# Refining a nanobody against a head-tail adaptor protein

The target was the head-tail adaptor protein from Alphaproteobacteria.

Target sequence: MAVLTMTMMKAGAMRHQITLERMTETVQPSGAVTQIWASYATPRAEVVQQELTDYLSGAGEGTTGTIAFRLWYVPNVSTADRITYNGATYAISGVLEIANGRGLEIRAVTQ

Starting nanobody, numbered sequentially along the chain: DVQLQESGGGLVQAGGSLRLSCAASGSISSFAIVGWWRQAPGKEREFVARITRDGTIKLADSVKGRFTISIDSAENTLALQMNRLKPEDTAVYYCFAIGWDNYWGQGTQVTVSS

All structures and outcomes here were computed, and none was tested by experiment.

## Trial 1: Gly99Leu

Gly99Leu, in the binder's CDR3 loop, came out behind the starting sequence in the prediction. The glycine backbone had hydrogen-bonded to target Ser93, whereas the leucine variant could not be placed reliably on the target. A backbone lying this close to its partner may leave little room for a side chain. The starting design remained the parent sequence.

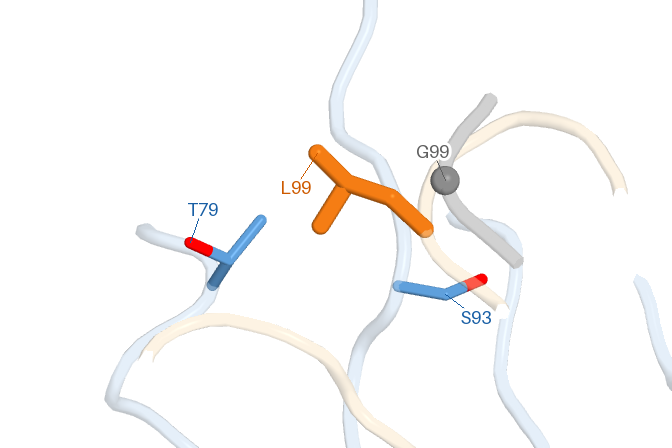
Gly99Leu beside target Thr79 and Ser93, with the old side chain gray, the new one orange and target residues blue. Each close-up shows one of several predicted models, with close polar atoms joined by dashes; some don't hold up in repeat predictions, and the text doesn't count them.

## Trial 2: Asp54Asn

Asp54Asn, in CDR2, was predicted to be harmless but brought no gain. The aspartate had hydrogen-bonded to target Gln111, which asparagine only grazed. Neither that bond nor the negative charge seemed to give aspartate an advantage. The parent sequence stood.

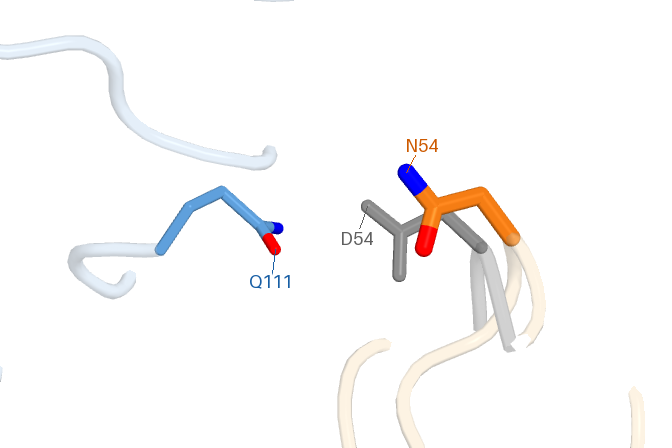
Asp54Asn beside target Gln111.

## Trial 3: Thr52Asn/Trp100Glu

The predicted effect of Thr52Asn/Trp100Glu, in CDR2 and CDR3, was negative. Binder Thr52 had merely brushed target Gln111, but Trp100 had lain against target Gly94, Val95, Leu96, Glu105 and Arg107, its backbone hydrogen-bonded to Arg107. The variant had no dependable binding orientation and was dropped. Losing the broad aromatic surface was a plausible cause, although the replacements were not tested separately.

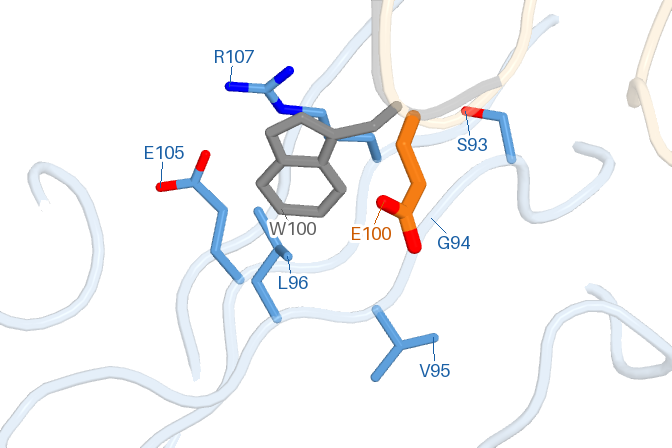
Trp100Glu among target Ser93, Gly94, Val95, Leu96, Glu105 and Arg107.

## Trial 4: Phe96Ala

With Phe96Ala, at the base of CDR3, the modelled interface deteriorated. Phenylalanine had made only marginal contact with target Leu56, yet without it no convincing complex emerged. That contact hardly explained the loss; the ring may instead have supported neighbouring binder residues. Phe96 was retained.

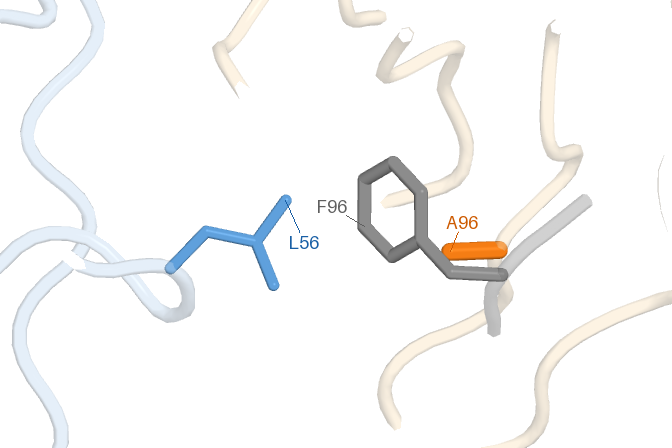
Phe96Ala beside target Leu56.

## Trial 5: Lys58Arg

Lys58Arg, in CDR2, came out level in the prediction. Lysine had no persistent partner, and arginine only skimmed target Gly62 and Gln111. Binder Trp37 also gained contact with target Leu56, without evident benefit. This exchange of one positive side chain for another was not adopted.

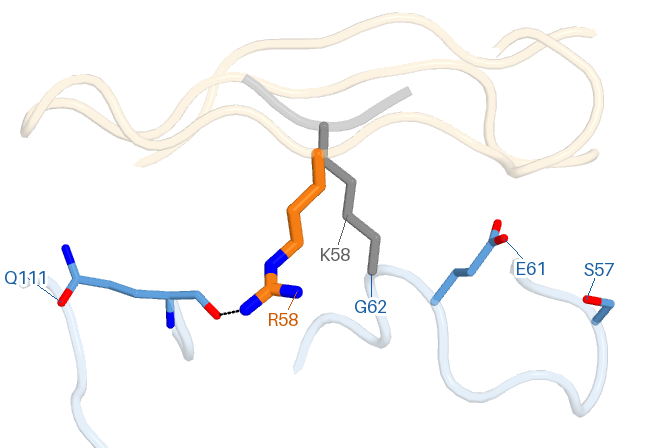
Lys58Arg with target Ser57, Glu61, Gly62 and Gln111.

## Trial 6: Asp54His/Thr56Ile

With Asp54His/Thr56Ile, both in CDR2, the modelled interface improved. Where aspartate had offered a hydrogen bond to target Gln111, histidine rested against target Trp37, Ala91 and Gln111. Isoleucine also met Gln111, whereas threonine had lacked a regular contact. Elsewhere, binder Thr52 now packed against and hydrogen-bonded to Gln111, and binder Trp100 formed a backbone-to-backbone hydrogen bond with target Ser93.

The ring and the larger nonpolar side chain probably covered this patch more fully, though this trial could not divide the credit. The variant became the parent sequence.

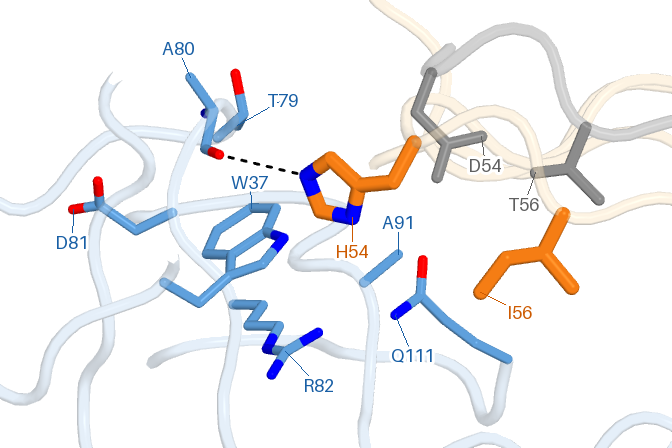
Asp54His/Thr56Ile with target residues including Trp37, Ala91 and Gln111.

## Trial 7: Ile56Lys/Gly99His

Ile56Lys/Gly99His, in CDR2 and CDR3, came out far behind in the prediction. In the parent sequence, Ile56 had touched target Gln111 and the Gly99 backbone had bonded to target Ser93. The variant gave no trustworthy arrangement and was discarded. Crowding at position 99 would agree with trial 1, but the new charge at position 56 could also have contributed.

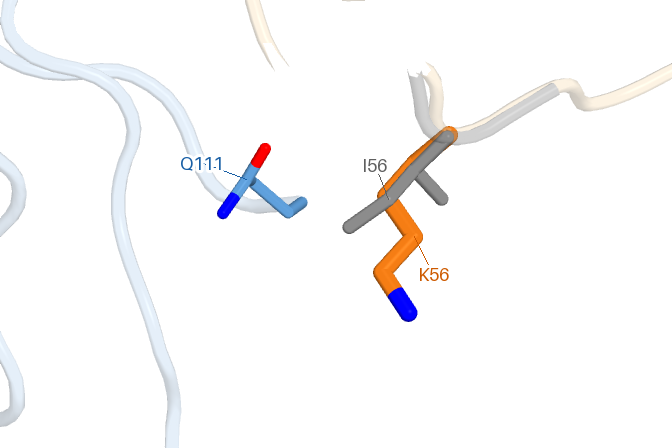
Ile56Lys beside target Gln111.

## Trial 8: Thr52Ser

Thr52Ser, in CDR2, was predicted to be helpful. Serine kept the hydroxyl group, along with both the hydrogen bond and the packing to target Gln111, while binder Trp37 lost contact with target Asp54. These contacts did not account for the gain; perhaps removing a methyl group let the loop settle more comfortably. Ser52 was carried forward.

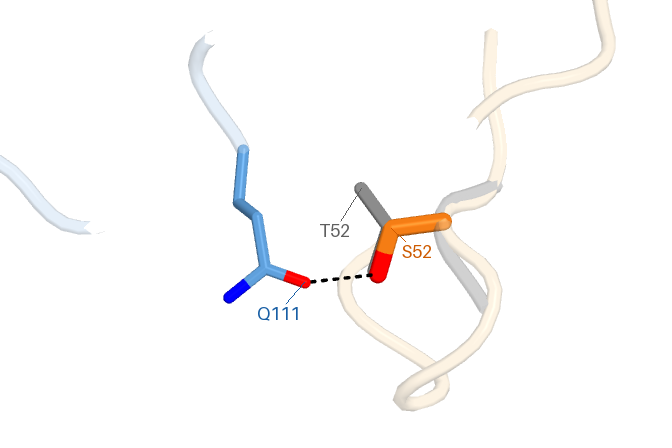
Thr52Ser beside target Gln111.

## Trial 9: His54Asp

His54Asp, which restored the original CDR2 residue, was predicted to be harmful. Histidine had nestled against target Trp37, Arg82, Ala91 and Gln111, hydrogen-bonding to Gln111 and the Ala80 backbone. Aspartate kept only a bond to Gln111. Binder Ser52 also lost its hold on Gln111, although binder Trp100 gained contact with target Glu105.

This reversal isolated the value of histidine, whose ring apparently spanned a patch that the smaller aspartate and asparagine could not. His54 stayed.

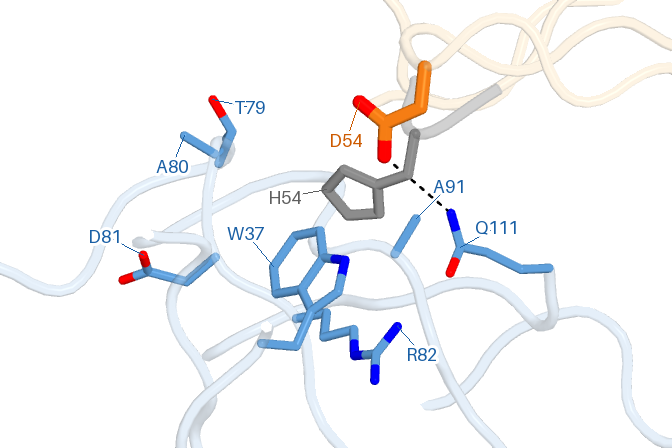
His54Asp with target residues including Trp37, Ala80, Arg82, Ala91 and Gln111.

## Trial 10: Ile56Val

The predicted effect of Ile56Val, in CDR2, was neutral. Valine still reached target Gln111, suggesting that a shorter branched side chain sufficed. Binder His54 gave up its hydrogen bonds to target Ala80 and Gln111 and its contact with Arg82, instead leaning on Ala80 and bonding to the target's Asp81 backbone. The parent sequence was unchanged.

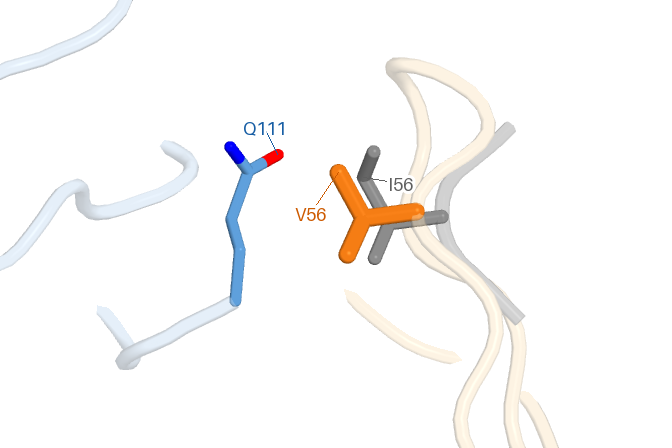
Ile56Val beside target Gln111.

## Trial 11: Ala32Val

With Ala32Val, in CDR1, the modelled interface deteriorated sharply. Alanine had sat against target Ala91 and Ser93. Valine reached target Val109 as well, but the binder shifted position. Its framework residues Trp37 and Phe47 left target Tyr55, and Phe47 also left Gly58. They now met target Leu56 and Gly62 respectively, while binder Arg50 hydrogen-bonded to target Thr64.

The branched side chain probably acted as a wedge, gaining local contact at the expense of the overall fit. Ala32 was kept.

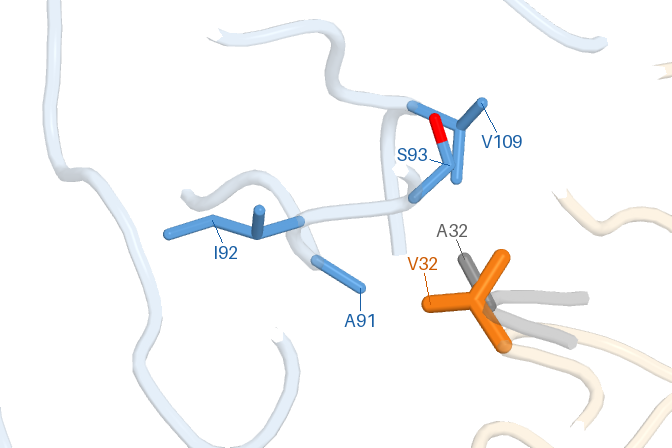
Ala32Val among target Ala91, Ile92, Ser93 and Val109.

## Trial 12: Ser52Pro/Gly99Ser

Ser52Pro/Gly99Ser, in CDR2 and CDR3, had a strongly negative predicted effect. Proline still touched target Gln111 but, lacking a hydroxyl, lost the hydrogen bond. Ser99 preserved the backbone bond to target Ser93. Binder Ala32 parted from target Ala91, binder Phe47 exchanged target Tyr55 and Gly58 for Glu61, and binder Trp37 picked up target Asp54 and Gly62.

Either proline's rigidity or added bulk at position 99 could have disturbed these other contacts. Neither replacement was kept.

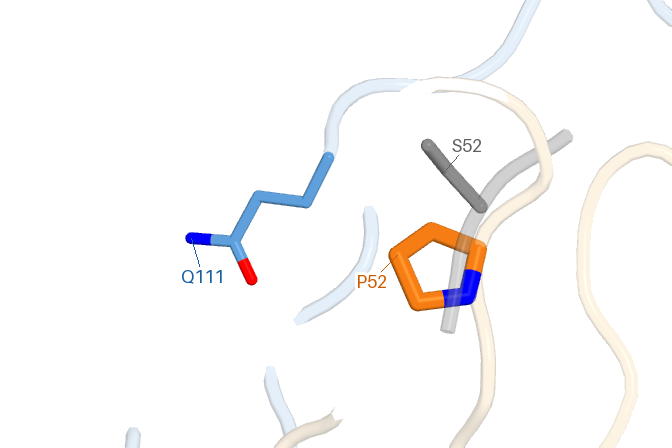
Ser52Pro beside target Gln111.

## Trial 13: Ile33Val

Ile33Val, in CDR1, came out ahead in the prediction. Both side chains made nonpolar contact with target Val109, so the contacts left the gain unexplained. Valine, shorter by a carbon, may have fitted more easily against that strand. It entered the parent sequence.

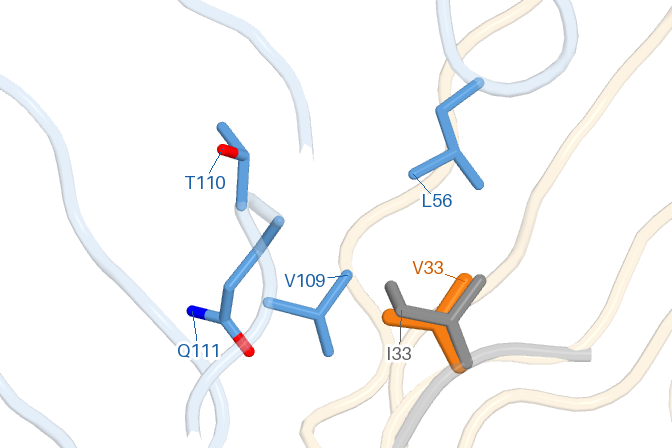
Ile33Val with target Leu56, Val109, Thr110 and Gln111.

## Trial 14: Ile98Leu

Ile98Leu, in CDR3, was predicted to be harmful. Isoleucine had bridged target Tyr55, Leu56 and Val109; leucine lost Tyr55, as did binder Phe96. The salt bridge from binder Arg45 to target Asp54 disappeared, as did the backbone bond between binder Trp100 and target Ser93. New hydrogen bonds from binder Arg45 to target Tyr55 and from binder Arg50 to the target's Thr110 backbone did not compensate, nor did contact between binder Ala32 and target Val109.

Because the two side chains are isomers, the position of the branch probably mattered. Ile98 remained.

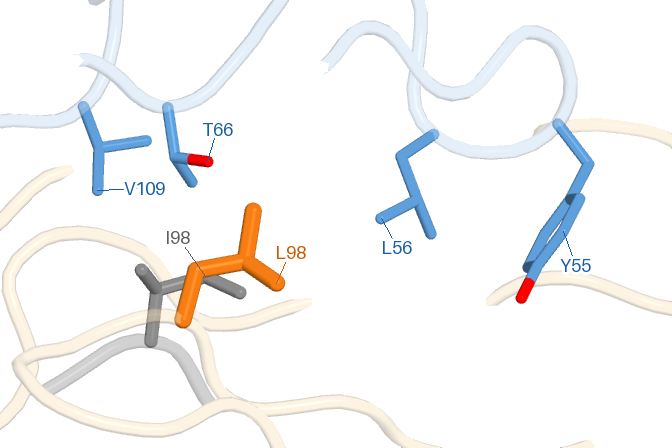
Ile98Leu among target Tyr55, Leu56, Thr66 and Val109.

## Trial 15: Ile56Val

Ile56Val, now in a parent sequence containing Val33, was again predicted to make little difference. Either side chain rested against target Gln111, so isoleucine's extra carbon seemed dispensable. The replacement was not carried forward.

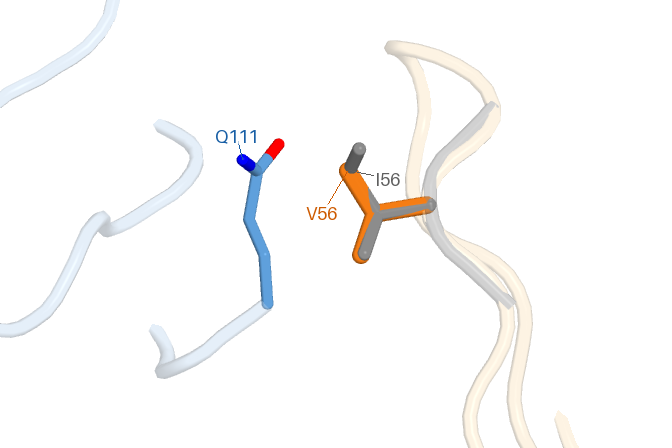
Ile56Val next to target Gln111.

## Trial 16: Lys58Arg/Leu59Ala

Lys58Arg/Leu59Ala, in CDR2, came out about even in the prediction. Lysine had only grazed target Gln111, whereas arginine lay against it and hydrogen-bonded to its backbone. Neither residue at binder position 59 engaged the target consistently. As in trial 5, added contact brought no net advantage, and the parent sequence stood.

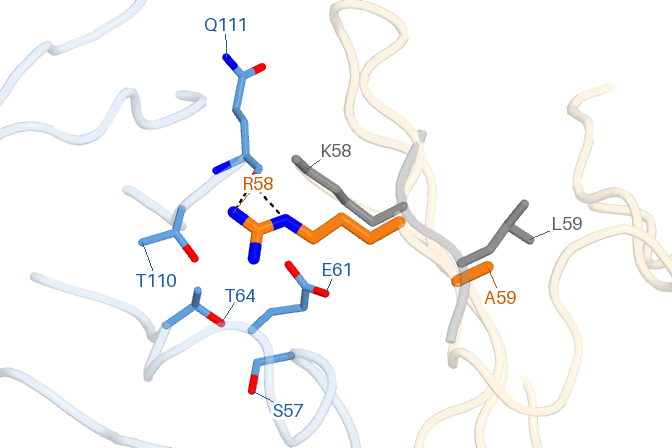
Lys58Arg/Leu59Ala with target Ser57, Glu61, Thr64, Thr110 and Gln111.

## The resulting design

The best design was the one from trial 13, carrying Ile33Val/Thr52Ser/Asp54His/Thr56Ile. It came out far ahead of the starting nanobody in the prediction, and its interface was modelled with confidence.

Final sequence: DVQLQESGGGLVQAGGSLRLSCAASGSISSFAVVGWWRQAPGKEREFVARISRHGIIKLADSVKGRFTISIDSAENTLALQMNRLKPEDTAVYYCFAIGWDNYWGQGTQVTVSS

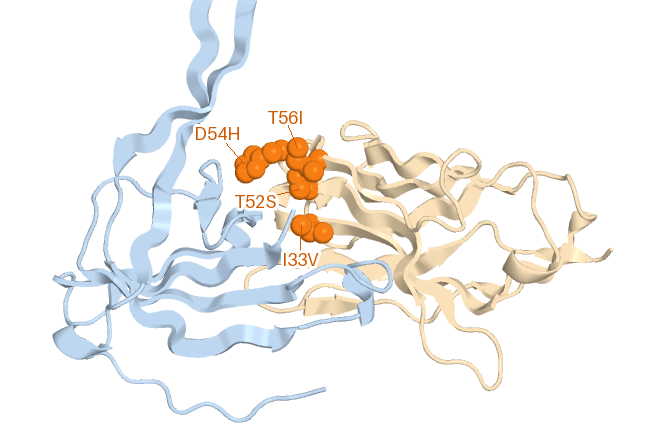
The whole final complex, with the target pale blue, the binder pale orange and side chains that differ from the start as orange spheres.

## What this target wants from a binder

Against the target's strands, the predictions favored small binder residues: Ala32 at target Ala91 and Ser93, Val33 at target Val109, and Gly99 with its backbone bonded to target Ser93. Beside them, the best model spread binder Trp100 over target Gly94, Val95, Leu96 and Arg107.

Around target Gln111, they favored a small hydroxyl side chain at binder position 52 and histidine at 54, which combined ring packing with hydrogen bonding. Isoleucine and valine served about equally at 56. Binder Arg53, never varied, bonded to the target backbone at Thr79 and Ile92.

At the target helix bearing Tyr55 and Leu56, they favored keeping the binder's aromatic Phe96 and β-branched Ile98. Binder Trp37, Arg45, Phe47 and Arg50 completed this modelled patch, with Arg45 pairing with target Asp54, though none was tested by replacement.

The predictions argued against valine at binder position 32, a return to aspartate at 54, alanine at 96, and leucine at 98 or 99. Asparagine or proline at 52, lysine at 56, histidine or serine at 99 and glutamate at 100 appeared only in unfavorable pairs, so their individual effects remained uncertain. Overall, the predictions favored side chains that preserved the fit across all these patches over those that merely added a local contact.